The target is bacterial azurin.

Target sequence: MRKFLLALSLSVLAMPLFAKDVTINGNDQMQFDVSEIKVKAGEEIKLTLNHTGKLPKNVMGHNVVVLALGTDSKAFAQAAQKAKDNDYIPAGSDAVIAHTKIIGGGESDTISFTIDKAGTYDFICSFPGHSFIMKGTIVVE

Starting binder sequence: EEGFSKNKAFHDIQDMFADVADGVENDMAKYKILKLKPKLLIAVYETDSPKIIRRLVKETLEEILKIIKYYERLDNQ

Structure prediction before any mutation:
């Protein structure tokens, strides 16, 4: 019993999975500073969005919305413009793998998620008018 | 003039650029127009003068129109 409890303790401490820390900065120029993120399938992704500007979220709000494979990101962004009451995330959408809150200047938000299937996944800012410029990919290998 | 609201100006600016994102089909025109948004918003944010804000919006609308006309002429060639 004591040896079993010690082995269980050591197994928990020896878990090999590490989070992949990813930082994306969004600014008052309506830009992300990252256009491509590379991760391994099944790896935990700890994604932090920082707003490095000074404009408030109702003026220059940013989020990161990670989209499922094959999502029409232009059509998604158009639907998102109508979802103001849900932080510009269309309610009940199966297209969203993960998303941050909408944040304003000086704010940050962190999310954790995994992607198990290899492929190239889109991410966007869904704040109205941003996704054409504020976009990128997560390459899962 | 009286009844000017800076918050309403921000909302009107957001709506204008959202409409452009929906309405302009040429990708280069759309890109150039949308790049005007942060420039305008920063300039408006840094002033409380309604006169200056109206001038900045007017100048931006004039530039948007120039971009639309330019790319419409290219698309019709």

All structures and binding effects described here are computed predictions, not laboratory measurements.

## Pro38Met

Pro38Met, in the binder's second helix, is predicted to impair binding severely. In the starting design, the proline rests against Gln29 and Met30 in a target loop. The variant cannot be placed reliably on the target, so its contacts are unknown, but a long side chain may not fit where the compact ring sits. The starting design remains the running best.

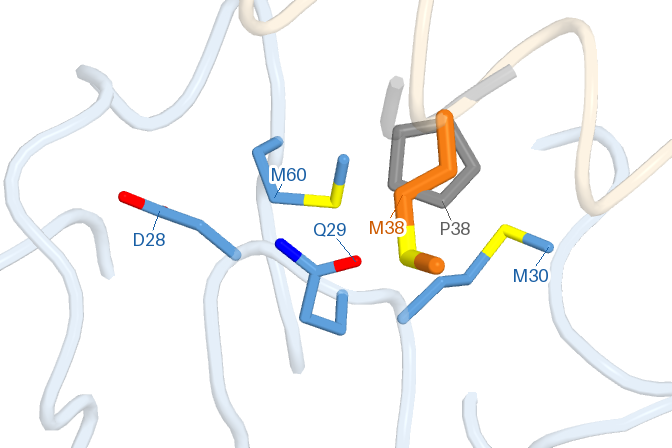
Pro38Met, overlaid on the starting pose near target Gln29, Met30 and Met60, with the old side chain in gray, the new one in orange and target residues in blue. Here and below, any dashes link polar atoms that lie close in one sampled model; only those that persist from model to model count as bonds in the text.

## Tyr31Leu

With Tyr31Leu, also in the second helix, predicted affinity is essentially unchanged. Tyrosine and leucine both lie against the target's Phe132 and Ile133. This nonpolar patch appears to accept an aliphatic partner as readily as an aromatic one, with no evident need for the hydroxyl group. The edit is not carried forward.

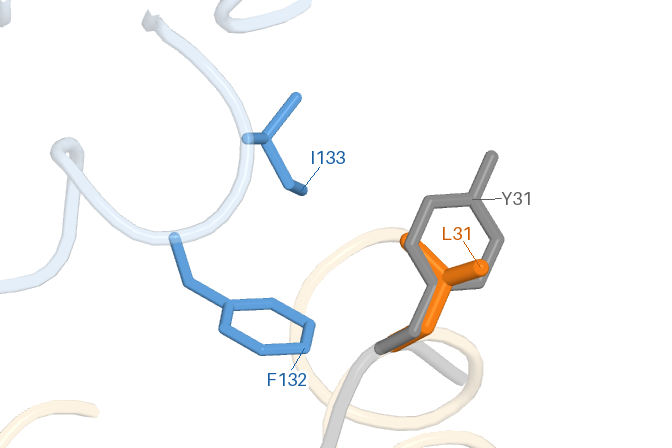
Tyr31Leu beside target Phe132 and Ile133.

## Glu46Lys

The charge reversal Glu46Lys, in the second helix, is computed to be neutral. Neither side chain makes a lasting contact with the target, which probably explains why the sign of the charge matters so little here. The running best keeps Glu46.

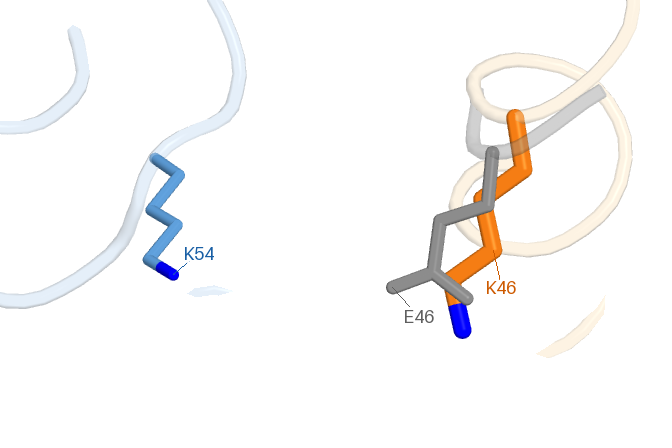
Glu46Lys, shown with target Lys54.

## Leu34Asn

Predicted affinity is lower with Leu34Asn in the second helix. Leucine meets the ring of the target's Phe132, whereas the asparagine variant yields no dependable model of the complex. A shorter, polar amide is plausibly a poor partner for that ring, since it covers less nonpolar surface and is costly to remove from water. Leu34 stays.

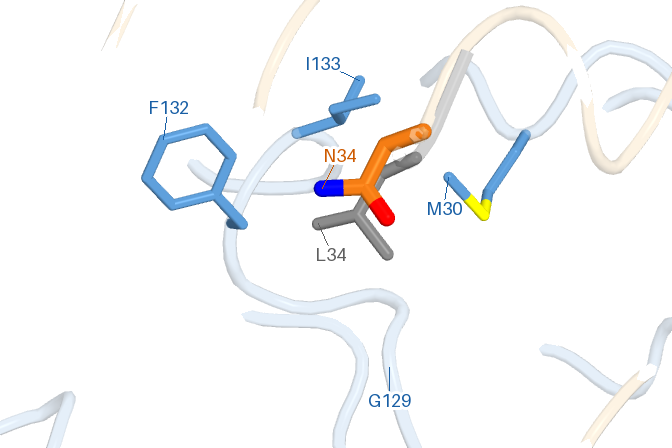
Leu34Asn with target Met30, Gly129, Phe132 and Ile133.

## Asp15Met

Asp15Met, in the binder's first helix, is predicted to improve binding. Aspartate has no persistent partner on the target, while methionine reaches the target's Pro128. Elsewhere, binder Asp22 gains contact with target Gln78, and binder Pro38 with target Met60. The benefit may come from offering the proline ring a flexible nonpolar neighbor in place of a charge, from these wider adjustments, or from both. This variant becomes the running best.

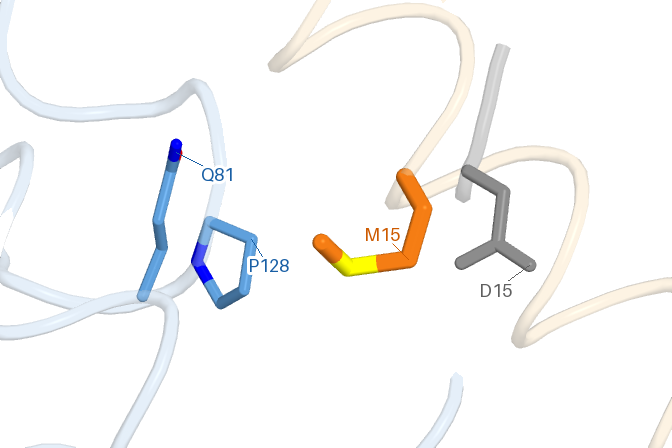
Asp15Met near target Gln81 and Pro128.

## Gln14Ile

At the adjacent position, Gln14Ile is computed to be strongly favorable. Glutamine forms a hydrogen bond to the backbone of the target's Val59 and touches its Phe127. Isoleucine gives up that bond but fits against Val59, Phe127 and Pro128 together, bridging separate target loops. The likely lesson is that a well-shaped hydrocarbon is worth more in this nonpolar setting than a hydrogen bond that must compete with water. Ile14 joins Met15 in the running best.

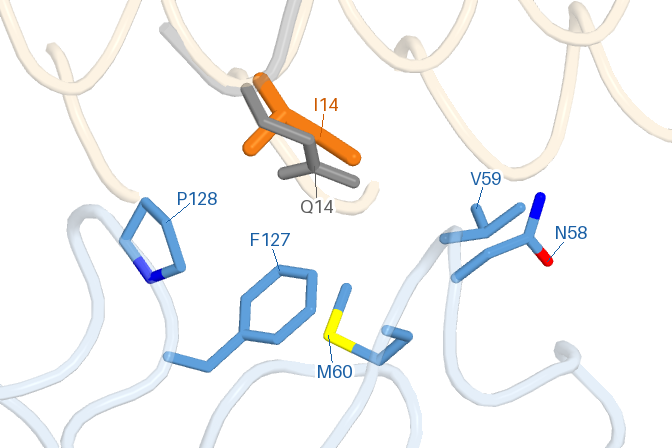
Gln14Ile among target Val59, Phe127 and Pro128.

## Ile42Trp

Ile42Trp, in the second helix, leaves predicted affinity about where it was. Isoleucine only grazes the target's Asp28, Gln29 and Leu55. Tryptophan makes fuller contact, with target Lys54 and Leu55, and a hydrogen bond appears between binder Asn7 and target Asn58. These additions bring no computed advantage, perhaps because they lie at the margin of the interface. Ile42 is retained.

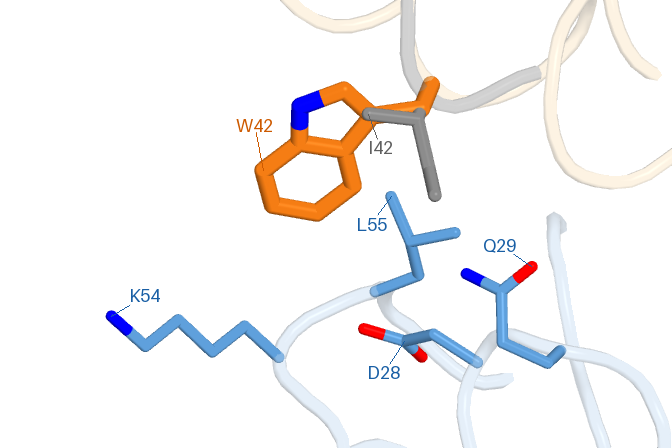
Ile42Trp with target Asp28, Gln29, Lys54 and Leu55.

## Ile14Leu

Predicted affinity is much lower with Ile14Leu in the first helix. Where isoleucine spans the target's Val59, Phe127 and Pro128, leucine holds only Phe127. The two side chains are isomers of similar hydrophobicity, so the difference points to shape: branching next to the backbone seems to put carbon where this site can use it. The running best keeps Ile14.

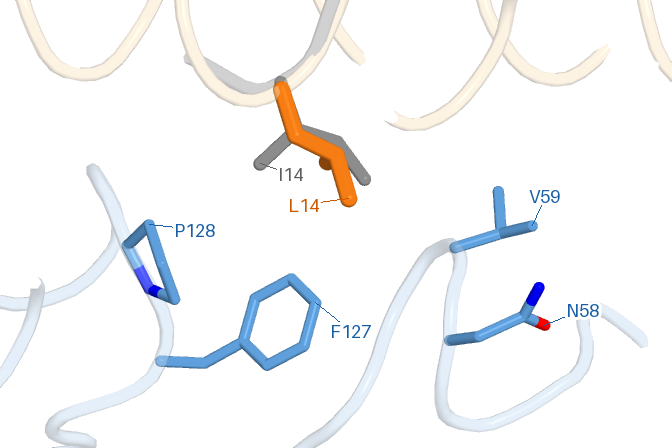
Ile14Leu among target Val59, Phe127 and Pro128.

## Ala18Val

Ala18Val, a turn further along the first helix, has no appreciable predicted effect on binding. Either residue touches the target's Pro128. With valine present, however, binder Ile14 and Met15 lose contact with that proline, and binder Lys37 loses its hydrogen bond to target His130. The larger side chain may make up for what it displaces, though the contacts do not settle this. Ala18 stays.

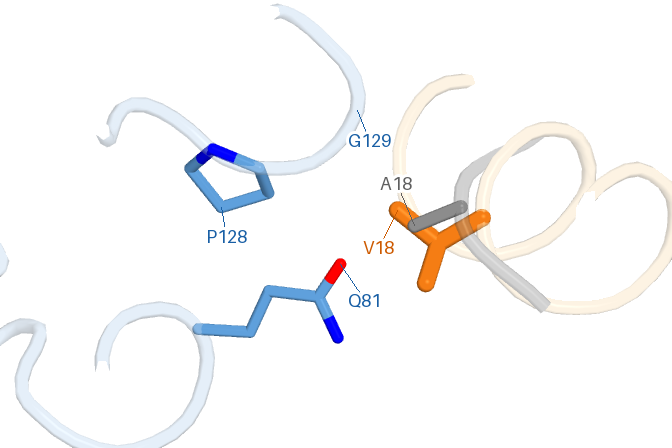
Ala18Val near target Gln81, Pro128 and Gly129.

## Tyr45Ile

Tyr45Ile, toward the end of the second helix, is computed to be unfavorable. Tyrosine covers both Leu55 and Pro56 of the target, but isoleucine reaches only Leu55. Binder Ile42 also settles against Leu55, without restoring the predicted affinity. The length and flat face of the aromatic ring probably matter for reaching the proline, and Tyr45 is kept.

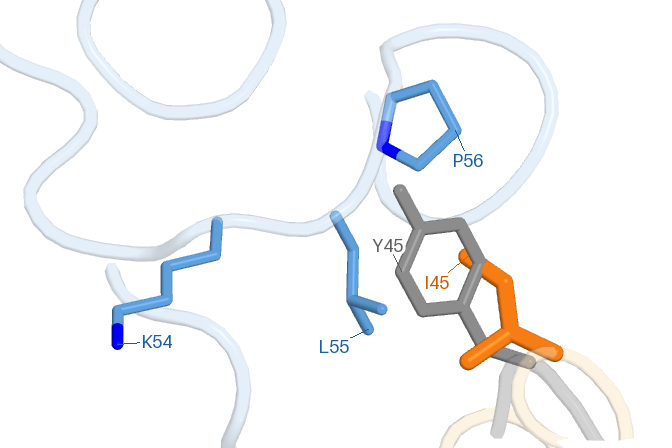
Tyr45Ile beside target Lys54, Leu55 and Pro56.

## Ile42Thr

In the second helix, Ile42Thr is predicted to make little difference to binding. Isoleucine's glancing contacts with target Asp28, Gln29 and Leu55 shrink to a light touch on Leu55, and binder Asn7 again gains a hydrogen bond to target Asn58. Since a small polar residue and a large aromatic one both perform like isoleucine, position 42 appears to contribute little. The running best is unchanged.

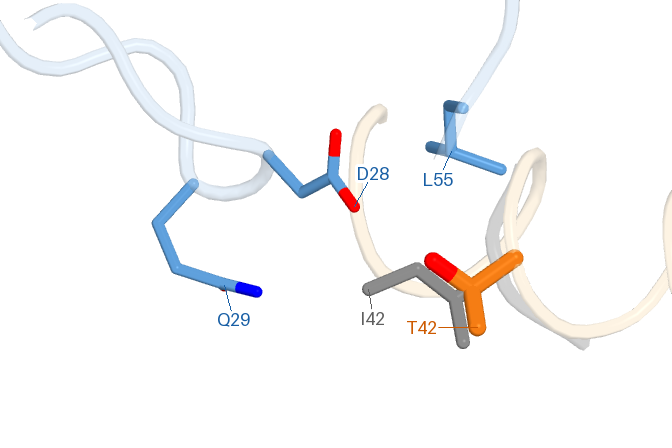
Ile42Thr with target Asp28, Gln29 and Leu55.

## Pro38Leu

Pro38Leu, in the second helix, is computed to be strongly unfavorable. In the running best, proline nestles against the target's Gln29 and Met60. Leucine retains only Met60, and the neighboring binder Lys37 loses its hydrogen bonds to target His130 and the backbone of Pro128.

New contacts from binder Asn7, His11 and Leu34 to target Asn58, Lys84 and Met30, respectively, do not compensate. Together with the methionine result, this suggests that a longer side chain at position 38 disturbs the seating of the helix. Pro38 stays.

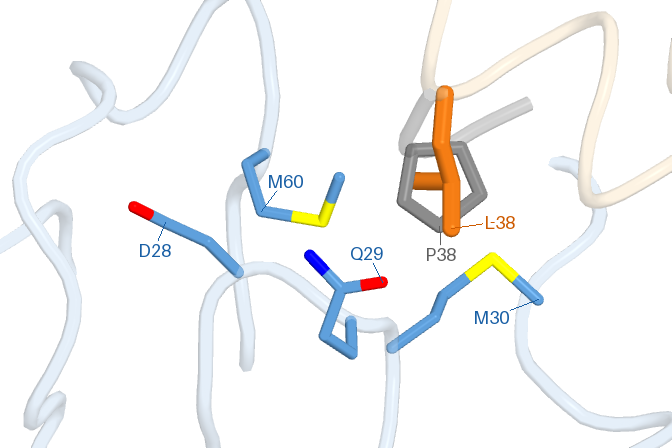
Pro38Leu among target Asp28, Gln29, Met30 and Met60.

## Leu34Trp

Leu34Trp, a turn earlier in the same helix, is predicted to impair binding greatly. Leucine contacts the target's Phe132, and tryptophan extends this to Met30 and Ile133. Meanwhile, binder Ala18 parts from target Pro128, and binder Asp27 from Phe132. Binder Lys30 also moves away from the like charge of target Lys74, which by itself would be expected to help. The bulky indole seems to win local contact at the expense of the wider fit, and the edit is dropped.

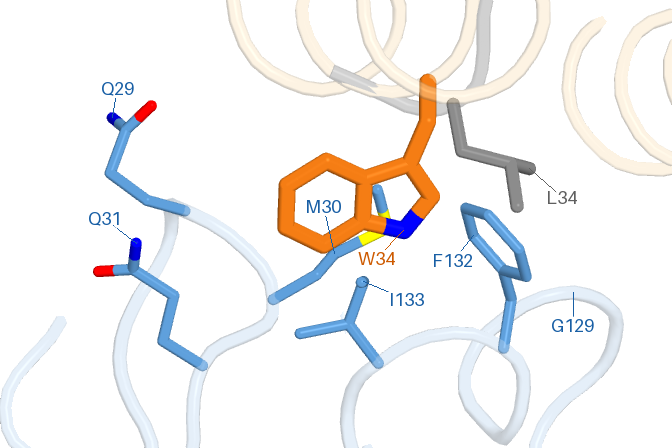
Leu34Trp with target Met30, Phe132, Ile133 and their neighbors.

## Phe10Ile

Predicted affinity holds about level with Phe10Ile in the first helix. Both residues lean on the target's Val59, so this contact seems to call for nonpolar surface without requiring an aromatic ring. The running best retains Phe10.

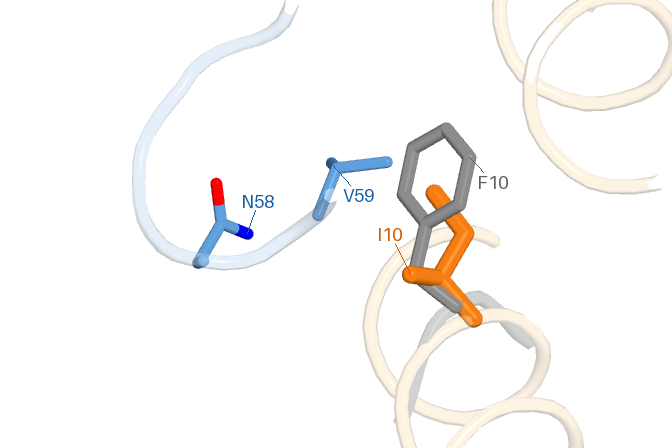
Phe10Ile beside target Asn58 and Val59.

## Phe10Trp

At the same position, Phe10Trp is predicted to impair binding. Tryptophan meets the target's Val59 just as phenylalanine does, so the contacts do not explain the loss. Given that isoleucine is tolerated, one possibility is that the larger indole is harder to accommodate. The edit is not kept.

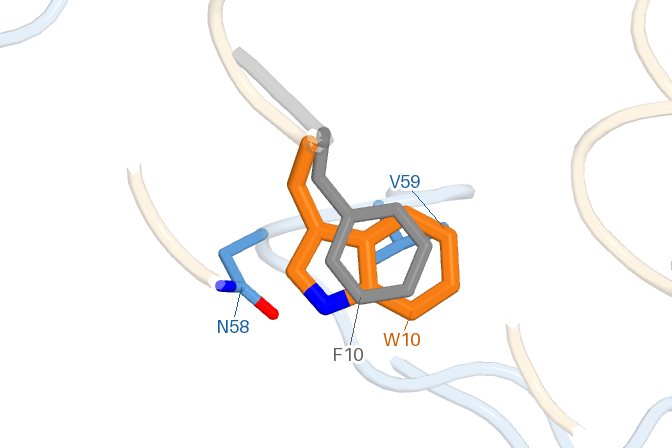
Phe10Trp beside target Asn58 and Val59.

## Leu41Tyr

With Leu41Tyr in the second helix, predicted affinity is far lower. Leucine sits against the target's Val59, and tyrosine touches Met60 as well. Wider contact need not mean a better fit: the rigid ring may crowd the site, or its hydroxyl may be buried without a partner. Leu41 remains in the running best.

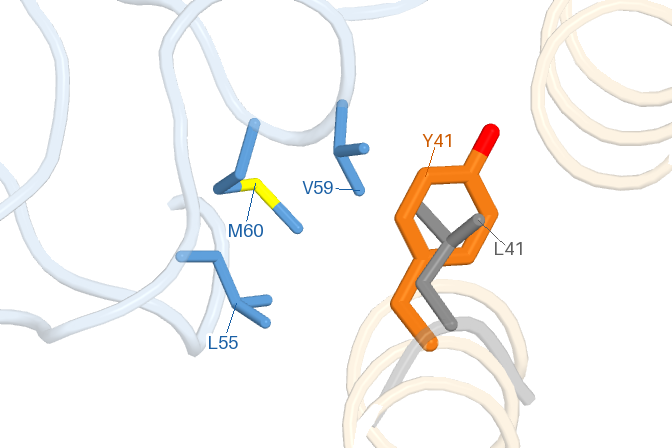
Leu41Tyr near target Leu55, Val59 and Met60.

## Val57Thr

Val57Thr, in the binder's third helix, is computed to be favorable. Neither valine nor the similarly shaped but more polar threonine has a sustained contact with the target, so the interface offers no explanation. An indirect effect through the binder's own fold is possible. This variant becomes the running best.

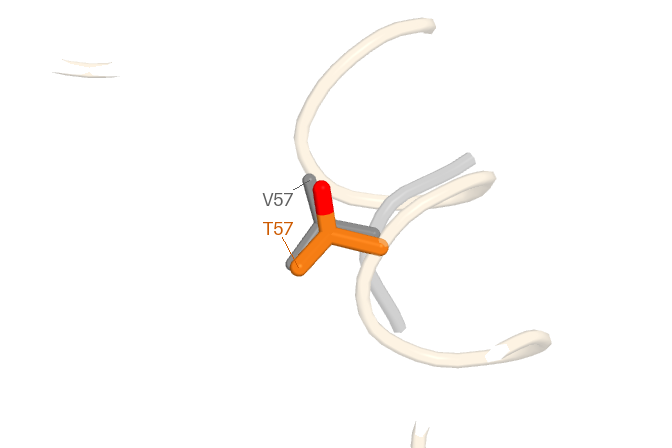
Val57Thr, with no target residue near enough to be drawn.

## The resulting design

The best design overall carries Gln14Ile/Asp15Met/Val57Thr. Its predicted affinity is much higher than that of the starting design, and its interface is modelled with confidence.

Final binder sequence: EEGFSKNKAFHDIIMMFADVADGVENDMAKYKILKLKPKLLIAVYETDSPKIIRRLTKETLEEILKIIKYYERLDNQ

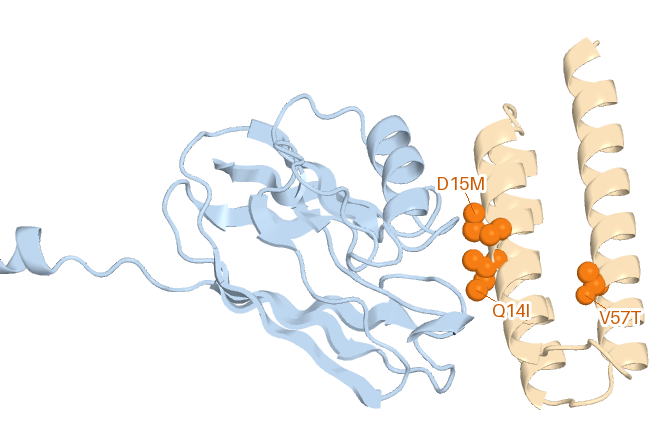
The whole final complex, with azurin in pale blue, the binder in pale orange and the side chains of Gln14Ile/Asp15Met/Val57Thr as orange spheres.

## What azurin asks of a binder

The predictions favor nonpolar side chains of closely matched size, presented by two helices to a target surface made largely of loops. On the binder's first helix, isoleucine at position 14 gives the largest gain, bridging target Val59, Phe127 and Pro128. Methionine is preferred to aspartate at position 15, beside Pro128, and alanine or valine serves at position 18. Position 10 accepts phenylalanine or isoleucine against target Val59.

On the second helix, the predictions favor leucine at position 34 against target Phe132 and Ile133, a compact proline at 38 against Gln29 and Met60, leucine at 41 against Val59, and tyrosine at 45 across Leu55 and Pro56. Position 31 takes tyrosine or leucine, while positions 42 and 46 tolerate the substitutions tried. Hydrogen bonds link binder Lys37 to target His130 and the Pro128 backbone, and binder Asp22 to target Gln81, although no variant tests these residues directly. Away from the interface, threonine is favored at binder position 57 for reasons that remain unclear.

The predictions argue against extra bulk at binder positions 10, 34, 38 and 41, polar amides at 14 and 34, leucine in place of isoleucine at 14, and a shorter, branched residue at 45. Several of these edits add local contacts yet lower the predicted affinity, so a side chain is best judged by how well it fits and whether its neighbors keep their places.